The target is molybdenum cofactor biosynthesis protein B from Caldiarchaeum subterraneum: MKPHEQHRAESPHNLRIAVLTASSSRYYKKIRNEAYVDESGENAVQKLRDLGHNVEYLGVVNDDILMIRSTVLTALEKGFDVVVITGGTGLSPRDVTIEALRPLFDKEVEGWGELFRVESYREIGSAAALSRTTAGIVNGRLIIALPGSPEAVRLALKLLGPEIPHIIHIARKT

The starting design is a 79-residue minibinder: MPPVSRLALDRGPSDDDYRRYRLKRDDSTSSPFGFDTSVTYRVYPENANGTFTVVDEASGLNWIRISRDELEAEFRELR

Folding the sequences together gives this model.
Amino acid sequence: MKPHEQHRAESPHNLRIAVLTASSSRYYKKIRNEAYVDESGENAVQKLRDLGHNVEYLGVVNDDILMIRSTVLTALEKGFDVVVITGGTGLSPRDVTIEALRPLFDKEVEGWGELFRVESYREIGSAAALSRTTAGIVNGRLIIALPGSPEAVRLALKLLGPEIPHIIHIARKT
Amino acid sequence: MPPVSRLALDRGPSDDDYRRYRLKRDDSTSSPFGFDTSVTYRVYPENANGTFTVVDEASGLNWIRISRDELEAEFRELR
Repeated sequence: MKPHEQHRAESPHNLRIAVLTASSSRYYKKIRNEAYVDESGENAVQKLRDLGHNVEYLGVVNDDILMIRSTVLTALEKGFDVVVITGGTGLSPRDVTIEALRPLFDKEVEGWGELFRVESYREIGSAAALSRTTAGIVNGRLIIALPGSPEAVRLALKLLGPEIPHIIHIARKT
Repeated sequence: MPPVSRLALDRGPSDDDYRRYRLKRDDSTSSPFGFDTSVTYRVYPENANGTFTVVDEASGLNWIRISRDELEAEFRELR
């Protein structure tokens, strides 16, 4: 058995996952007790559950560095293995999800962004060059930041979702 | 009130089968995940894995599953 195949066979299953949506409009609707829709967040919950994981949190955060960072760190303290954040990864000044999270990483999964943009190119052409995403390890846990569109979430979780247990196994191997 | 997301609940409990809770502490310190001491939460019957789903009553879309110990330590029932 090749080492890569052995790692996948030994990878943890049934991980606890939190899904966060970074969105100013949804956040302000939430605190004003107004209704909103979160197609990307719900799609992420469903896809991760289809992969066999325990998605036990769906929430909304503002496009604010301190709120994103504190909410993610709180999820890790509560024992979540993976935090998936959708939204806030574009190029506008308000897009701060990656900037909030990258400084926390012990190690970045640097090839992820490259893989996502290559596959995104096949669906949307050169617009894929503008797509930002990142994934990184914090104390044996995985943080993933994705674009906010349902199509981007679908593609990202199709590509990275099956690898999540393997990434966690490697990150925790002593 | 918008309906609770079906993804928050296990199959079995209906959207009507809940009790209302509030955070026990009445200080200005917010709970983790942005729970607010002034907000009423819906808490649904125990899930198959022994957790309880806590849902923001206003949206039905913000939810977390917590243990019985966490529920009893941090929340009080309103009736």

The site centers on a target strand running from V55 to G59, which pairs with the binder's fourth strand through backbone hydrogen bonds. Binder loops reach the surrounding target surface: a helix bearing E42, V45 and R49, another bearing T71, T74, A75 and K78, and the stretch from K30 to V37. All structures and binding effects here are computed estimates, which only experiments could confirm.

Each mutant is built on the best design so far, the incumbent. The first, W63L in the binder's fourth strand, comes out far behind in the prediction. W63 lies against the target's V45 and V55 through L58, and its backbone pairs with L58. With leucine, the model finds no reliable placement for the binder. Leucine can make the same backbone bond, so the likely loss is the broad surface of the tryptophan ring.

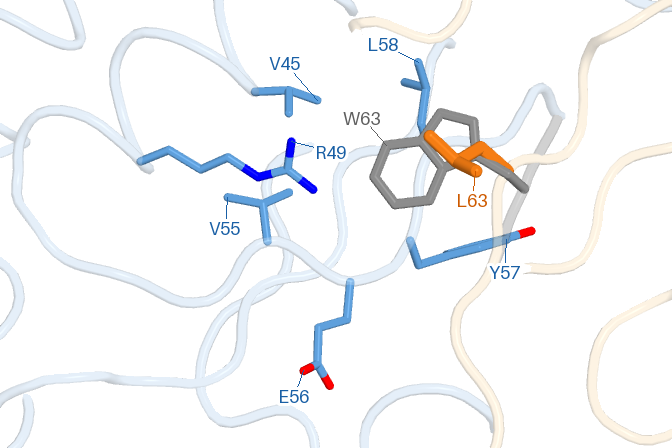
W63L overlaid on the earlier pose, with the old side chain in gray, the new one in orange, and target residues V45, R49 and V55 to L58 in blue. Dashes in these pictures mark polar contacts in a single prediction; the text counts only contacts that most of the models share.

E70Y, in the binder's first helix, also falls far behind. The glutamate forms a salt bridge with the target's K78. Tyrosine replaces that negative charge with a bulky neutral ring, and the docking becomes uncertain, perhaps for both reasons.

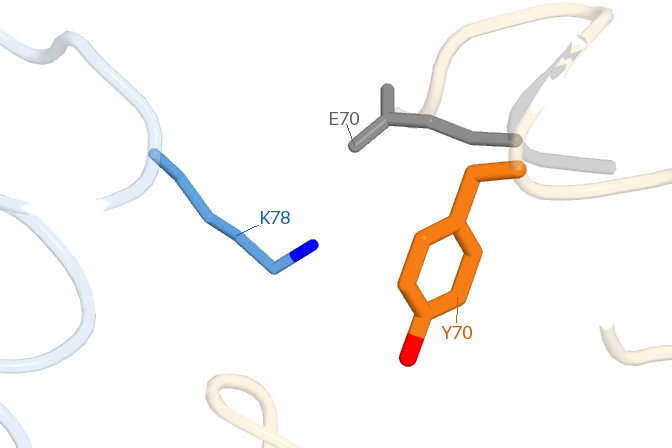
E70Y on the earlier pose, beside target K78.

N62D, on the fourth strand, finishes about level with the incumbent. Asparagine rests against the target's K30. Aspartate adds a salt bridge to that lysine, a hydrogen bond to target Y36 and contact with target G59. The extra interactions bring no clear predicted gain, possibly because pulling a charge out of water has its own cost. N62 stays.

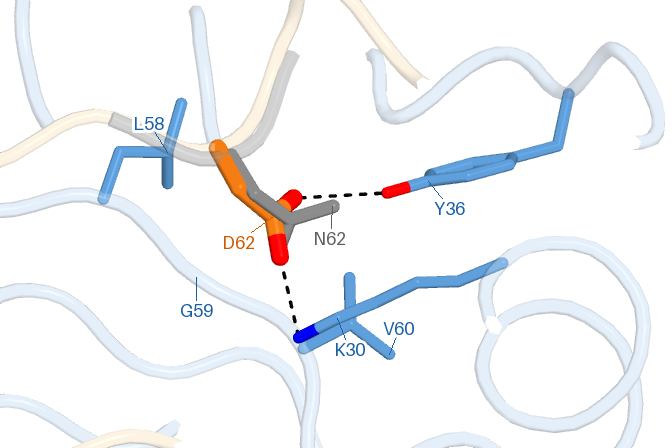
N62D with target K30, Y36 and L58 to V60.

The prediction puts E70S behind the starting design. Serine is small and polar, but it cannot form the salt bridge to target K78, and the binder again lacks a dependable pose. Since both a small and a large neutral residue lose ground, the charge probably matters at this stage.

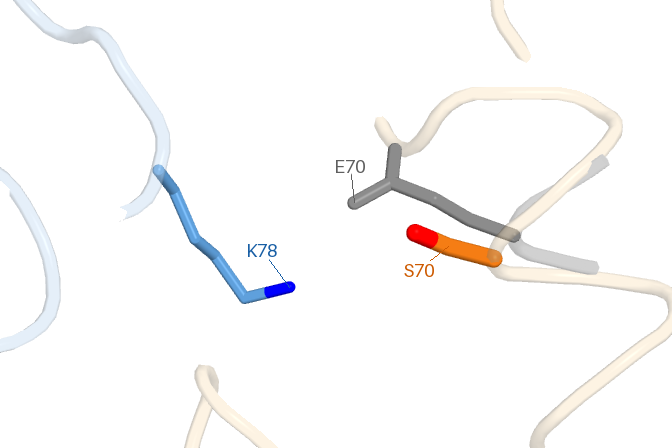
E70S on the earlier pose, next to target K78.

With N62I, the design trails by a wide margin. A branched hydrocarbon replaces the polar amide beside target K30, and no convincing complex emerges. Given that aspartate is tolerated, this position may prefer a side chain that can hydrogen bond, or one without a branch so near the backbone.

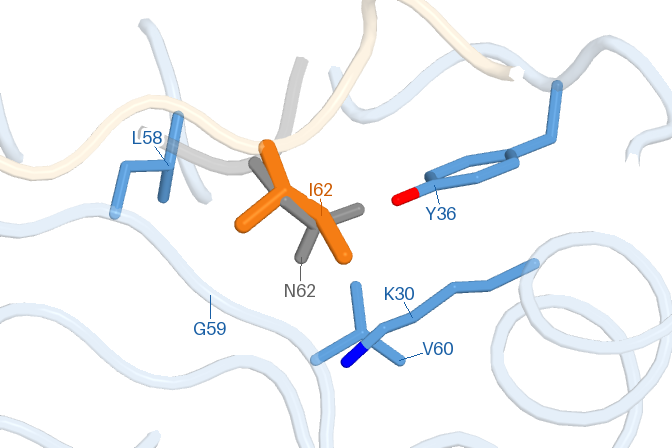
N62I on the earlier pose, among target K30, Y36 and L58 to V60.

L7E, in a loop near the binder's N terminus, comes out behind. Leucine sits against the target's E42 and V45 while its backbone hydrogen bonds to R49. The mutant's placement is too uncertain to read contacts from, but glutamate would plausibly repel E42 and make a poor partner for the nonpolar V45.

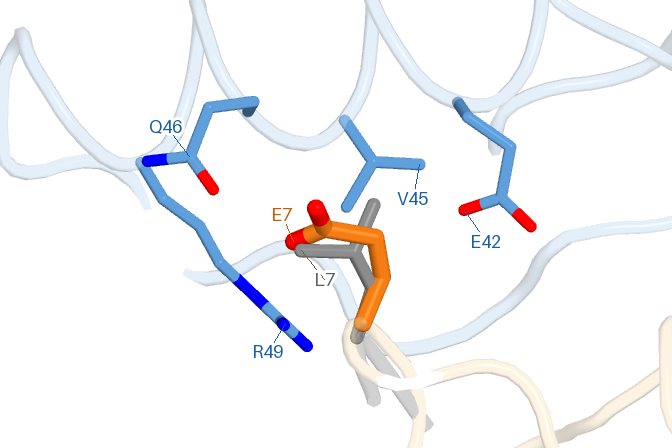
L7E with target E42, V45, Q46 and R49.

N62H comes out ahead in the prediction and becomes the incumbent. Histidine keeps the contact with target K30 and also reaches target Y57, both touching it and hydrogen bonding to it. Elsewhere, binder L7 picks up target Q46. A flat, polar ring seems to suit this spot by offering more surface while still able to hydrogen bond.

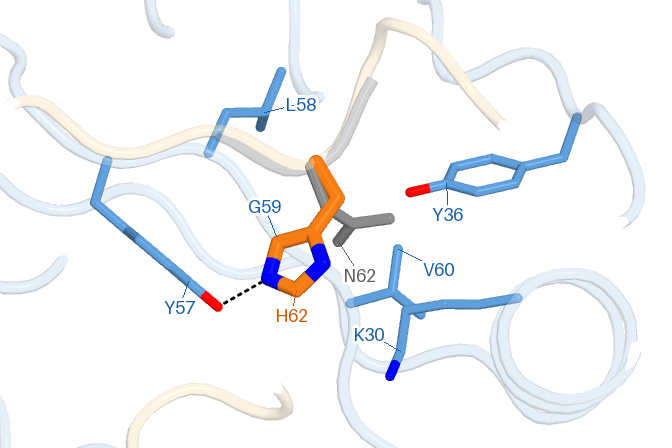
N62H with target K30, Y36 and Y57 to V60.

Against that new incumbent, the loop mutation L61V falls behind. Leucine nestles against the target's Y36, V37 and E42, whereas valine only grazes Y36, D38, E42 and L58. Both are hydrophobic, so the shorter reach of valine is the likely problem.

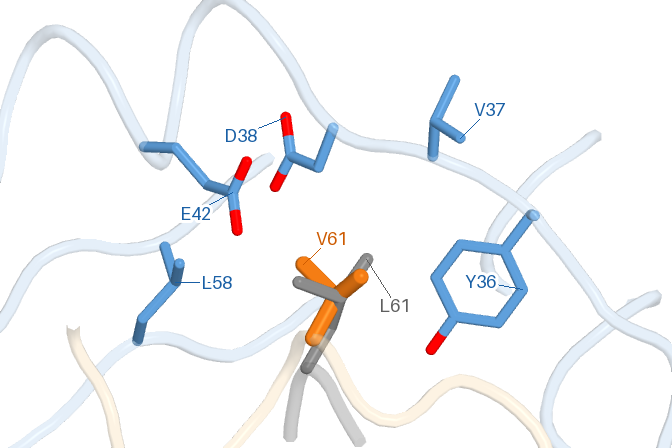
L61V with target Y36, V37, D38, E42 and L58.

The double mutant R6K/F33L moves ahead, and both loop mutations are carried forward. Binder position 6 makes no lasting target contact as either arginine or lysine. At position 33, leucine keeps the backbone hydrogen bond to target Y57 and the packing against Y57, T74, A75 and K78, but gives up phenylalanine's contacts with T71 and F80. Binder E74 also gains a salt bridge to target K78. The smaller hydrophobe may fit more comfortably, though neither mutation is tested alone and so neither can claim the gain.

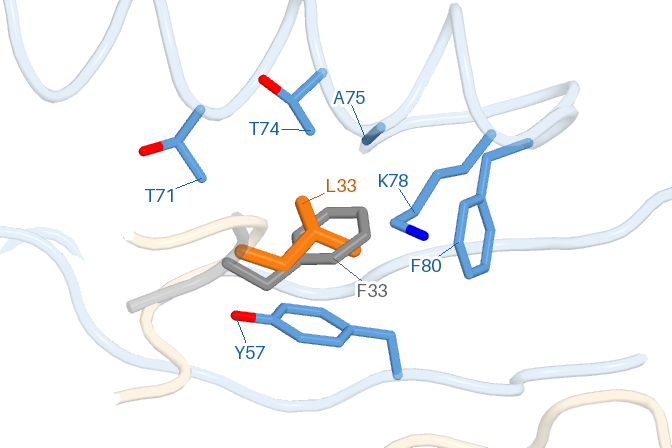
F33L with target Y57, T71, T74, A75, K78 and F80.

G34Q lands far behind in the prediction. This loop glycine hydrogen bonds through its backbone to target K30, while glutamine has no consistent contact with the target. The links from binder S5 to target E42 and from binder E74 to target K78 disappear too. Glycine may permit a loop shape that glutamine cannot easily adopt.

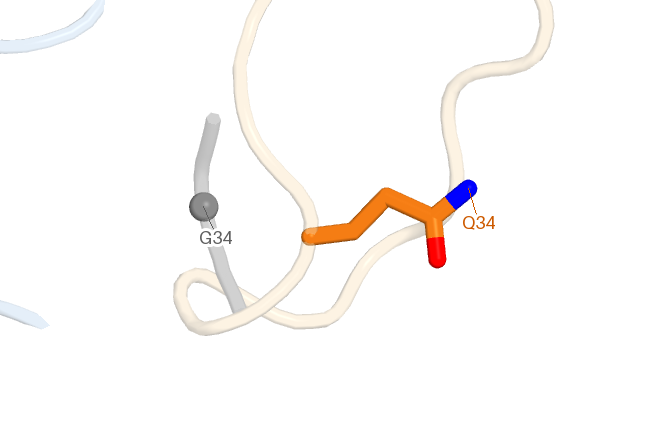
G34Q, with the old binder overlaid on the new pose.

Another loop mutation, N49R, also leaves the design far behind. In the incumbent, binder N49 only brushes target E56. Arginine might look like a natural partner for that glutamate, yet the mutant has no well-defined pose. Such a light contact does not explain so large a drop.

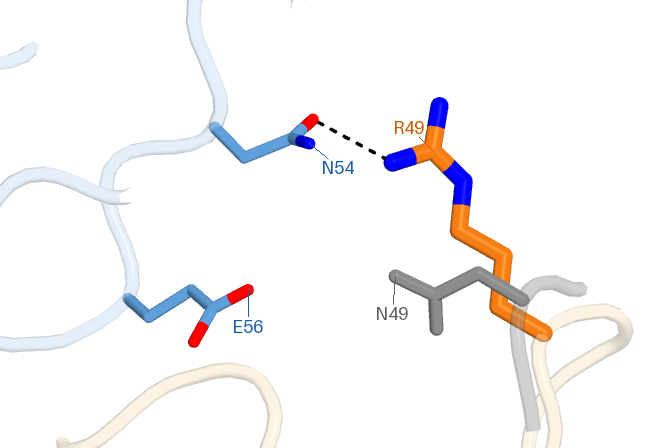
N49R near target N54 and E56.

L33Q trails the incumbent badly. Leucine covers a patch formed by the target's Y57, T74, A75 and K78, and with glutamine the model cannot place the binder with any certainty. The two side chains are similar in size, and phenylalanine also fits here, which suggests that the patch needs a nonpolar partner.

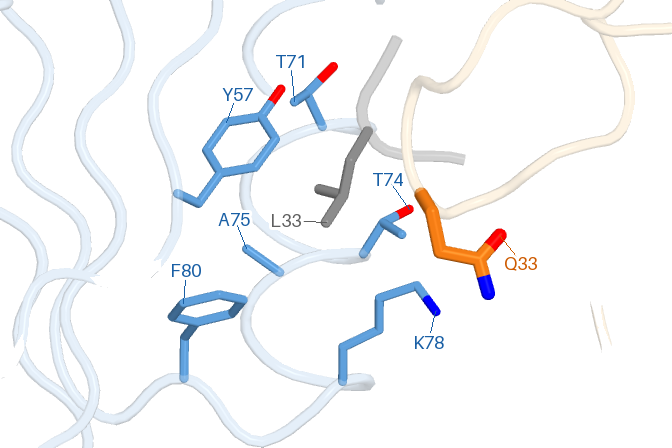
L33Q on the earlier pose, with target Y57, T71, T74, A75, K78 and F80.

The prediction places L61K far behind. Lysine forms a salt bridge with target E42, but leucine's packing against Y36, V37 and E42 is gone. The binder shifts, so its P2 leaves target A35, and its S5 and L7 lose their hold on E42. The new charge pair appears to be a poor trade for a well-fitted hydrophobic side chain.

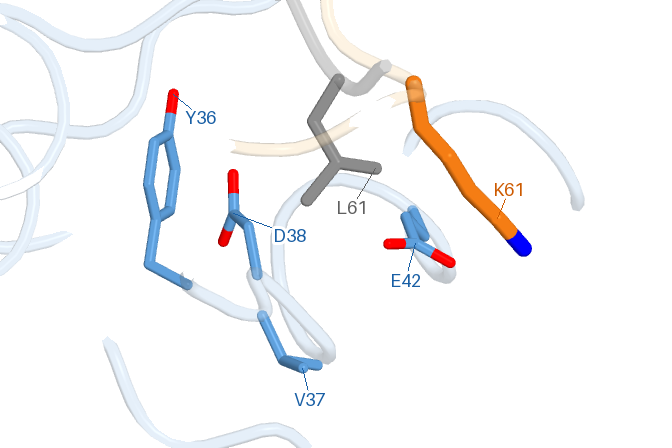
L61K with target Y36, V37, D38 and E42.

S30F pulls ahead and joins the incumbent. The binder's loop serine has no stable target contact, whereas phenylalanine leans on target K78, probably using the hydrocarbon part of the lysine. Its neighbors engage as well: binder T29 hydrogen bonds to K78, and binder P32 touches target T74 and makes a backbone hydrogen bond to T71. These gains apparently outweigh losing binder P2's contact with target A35, binder H62's hydrogen bond to Y57 and binder E74's salt bridge to K78.

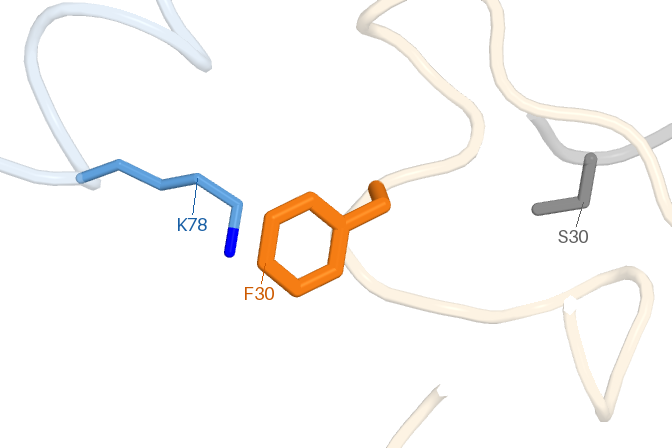
S30F beside target K78, with the old binder overlaid on the new pose.

L7Y roughly ties with the incumbent, so leucine stays. Tyrosine preserves the packing against target E42, V45 and Q46 and the backbone hydrogen bond to R49, and it adds a hydrogen bond to Q46. The shared packing seems to count for more than the extra polar contact.

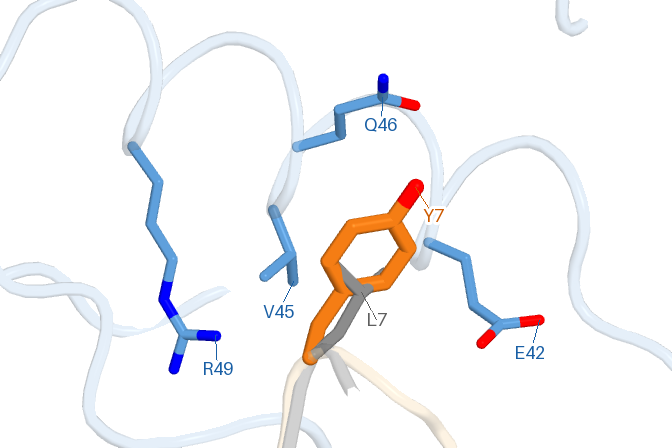
L7Y with target E42, V45, Q46 and R49.

The best design overall carries R6K/S30F/F33L/N62H and comes out far ahead of the start in the prediction, with a confidently modelled interface. Its sequence is: MPPVSKLALDRGPSDDDYRRYRLKRDDSTFSPLGFDTSVTYRVYPENANGTFTVVDEASGLHWIRISRDELEAEFRELR

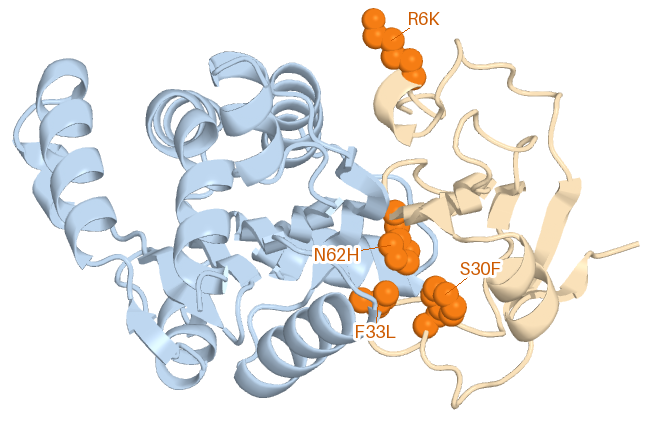
The final complex, with the target in pale blue, the binder in pale orange and the R6K/S30F/F33L/N62H side chains as orange spheres.

For this target, the predictions favor a paired strand flanked by hydrophobic loop contacts. Binder W63 and R65 supply backbone bonds to target L58 and E56, and binder I64 rests on target Y57. Position 63 does far better with tryptophan's large ring than with leucine, and histidine's polar ring is the best of the residues tried at 62.

In the binder's loops, they favor leucine at 61 for its reach toward target Y36 and V37, and leucine or tyrosine at 7 against target V45. Around target K78, they favor a nonpolar side chain at 33 and phenylalanine at 30. Binder G34, N49 and E70 are worth keeping, although E70's salt bridge does not appear in the final interface.

The changes to avoid are shrinking the side chains at 61 and 63, putting isoleucine at 62, and bringing charged or strongly polar groups into the packing at 7, 33 and 61. An added salt bridge or hydrogen bond is not, by itself, a sign of stronger predicted binding.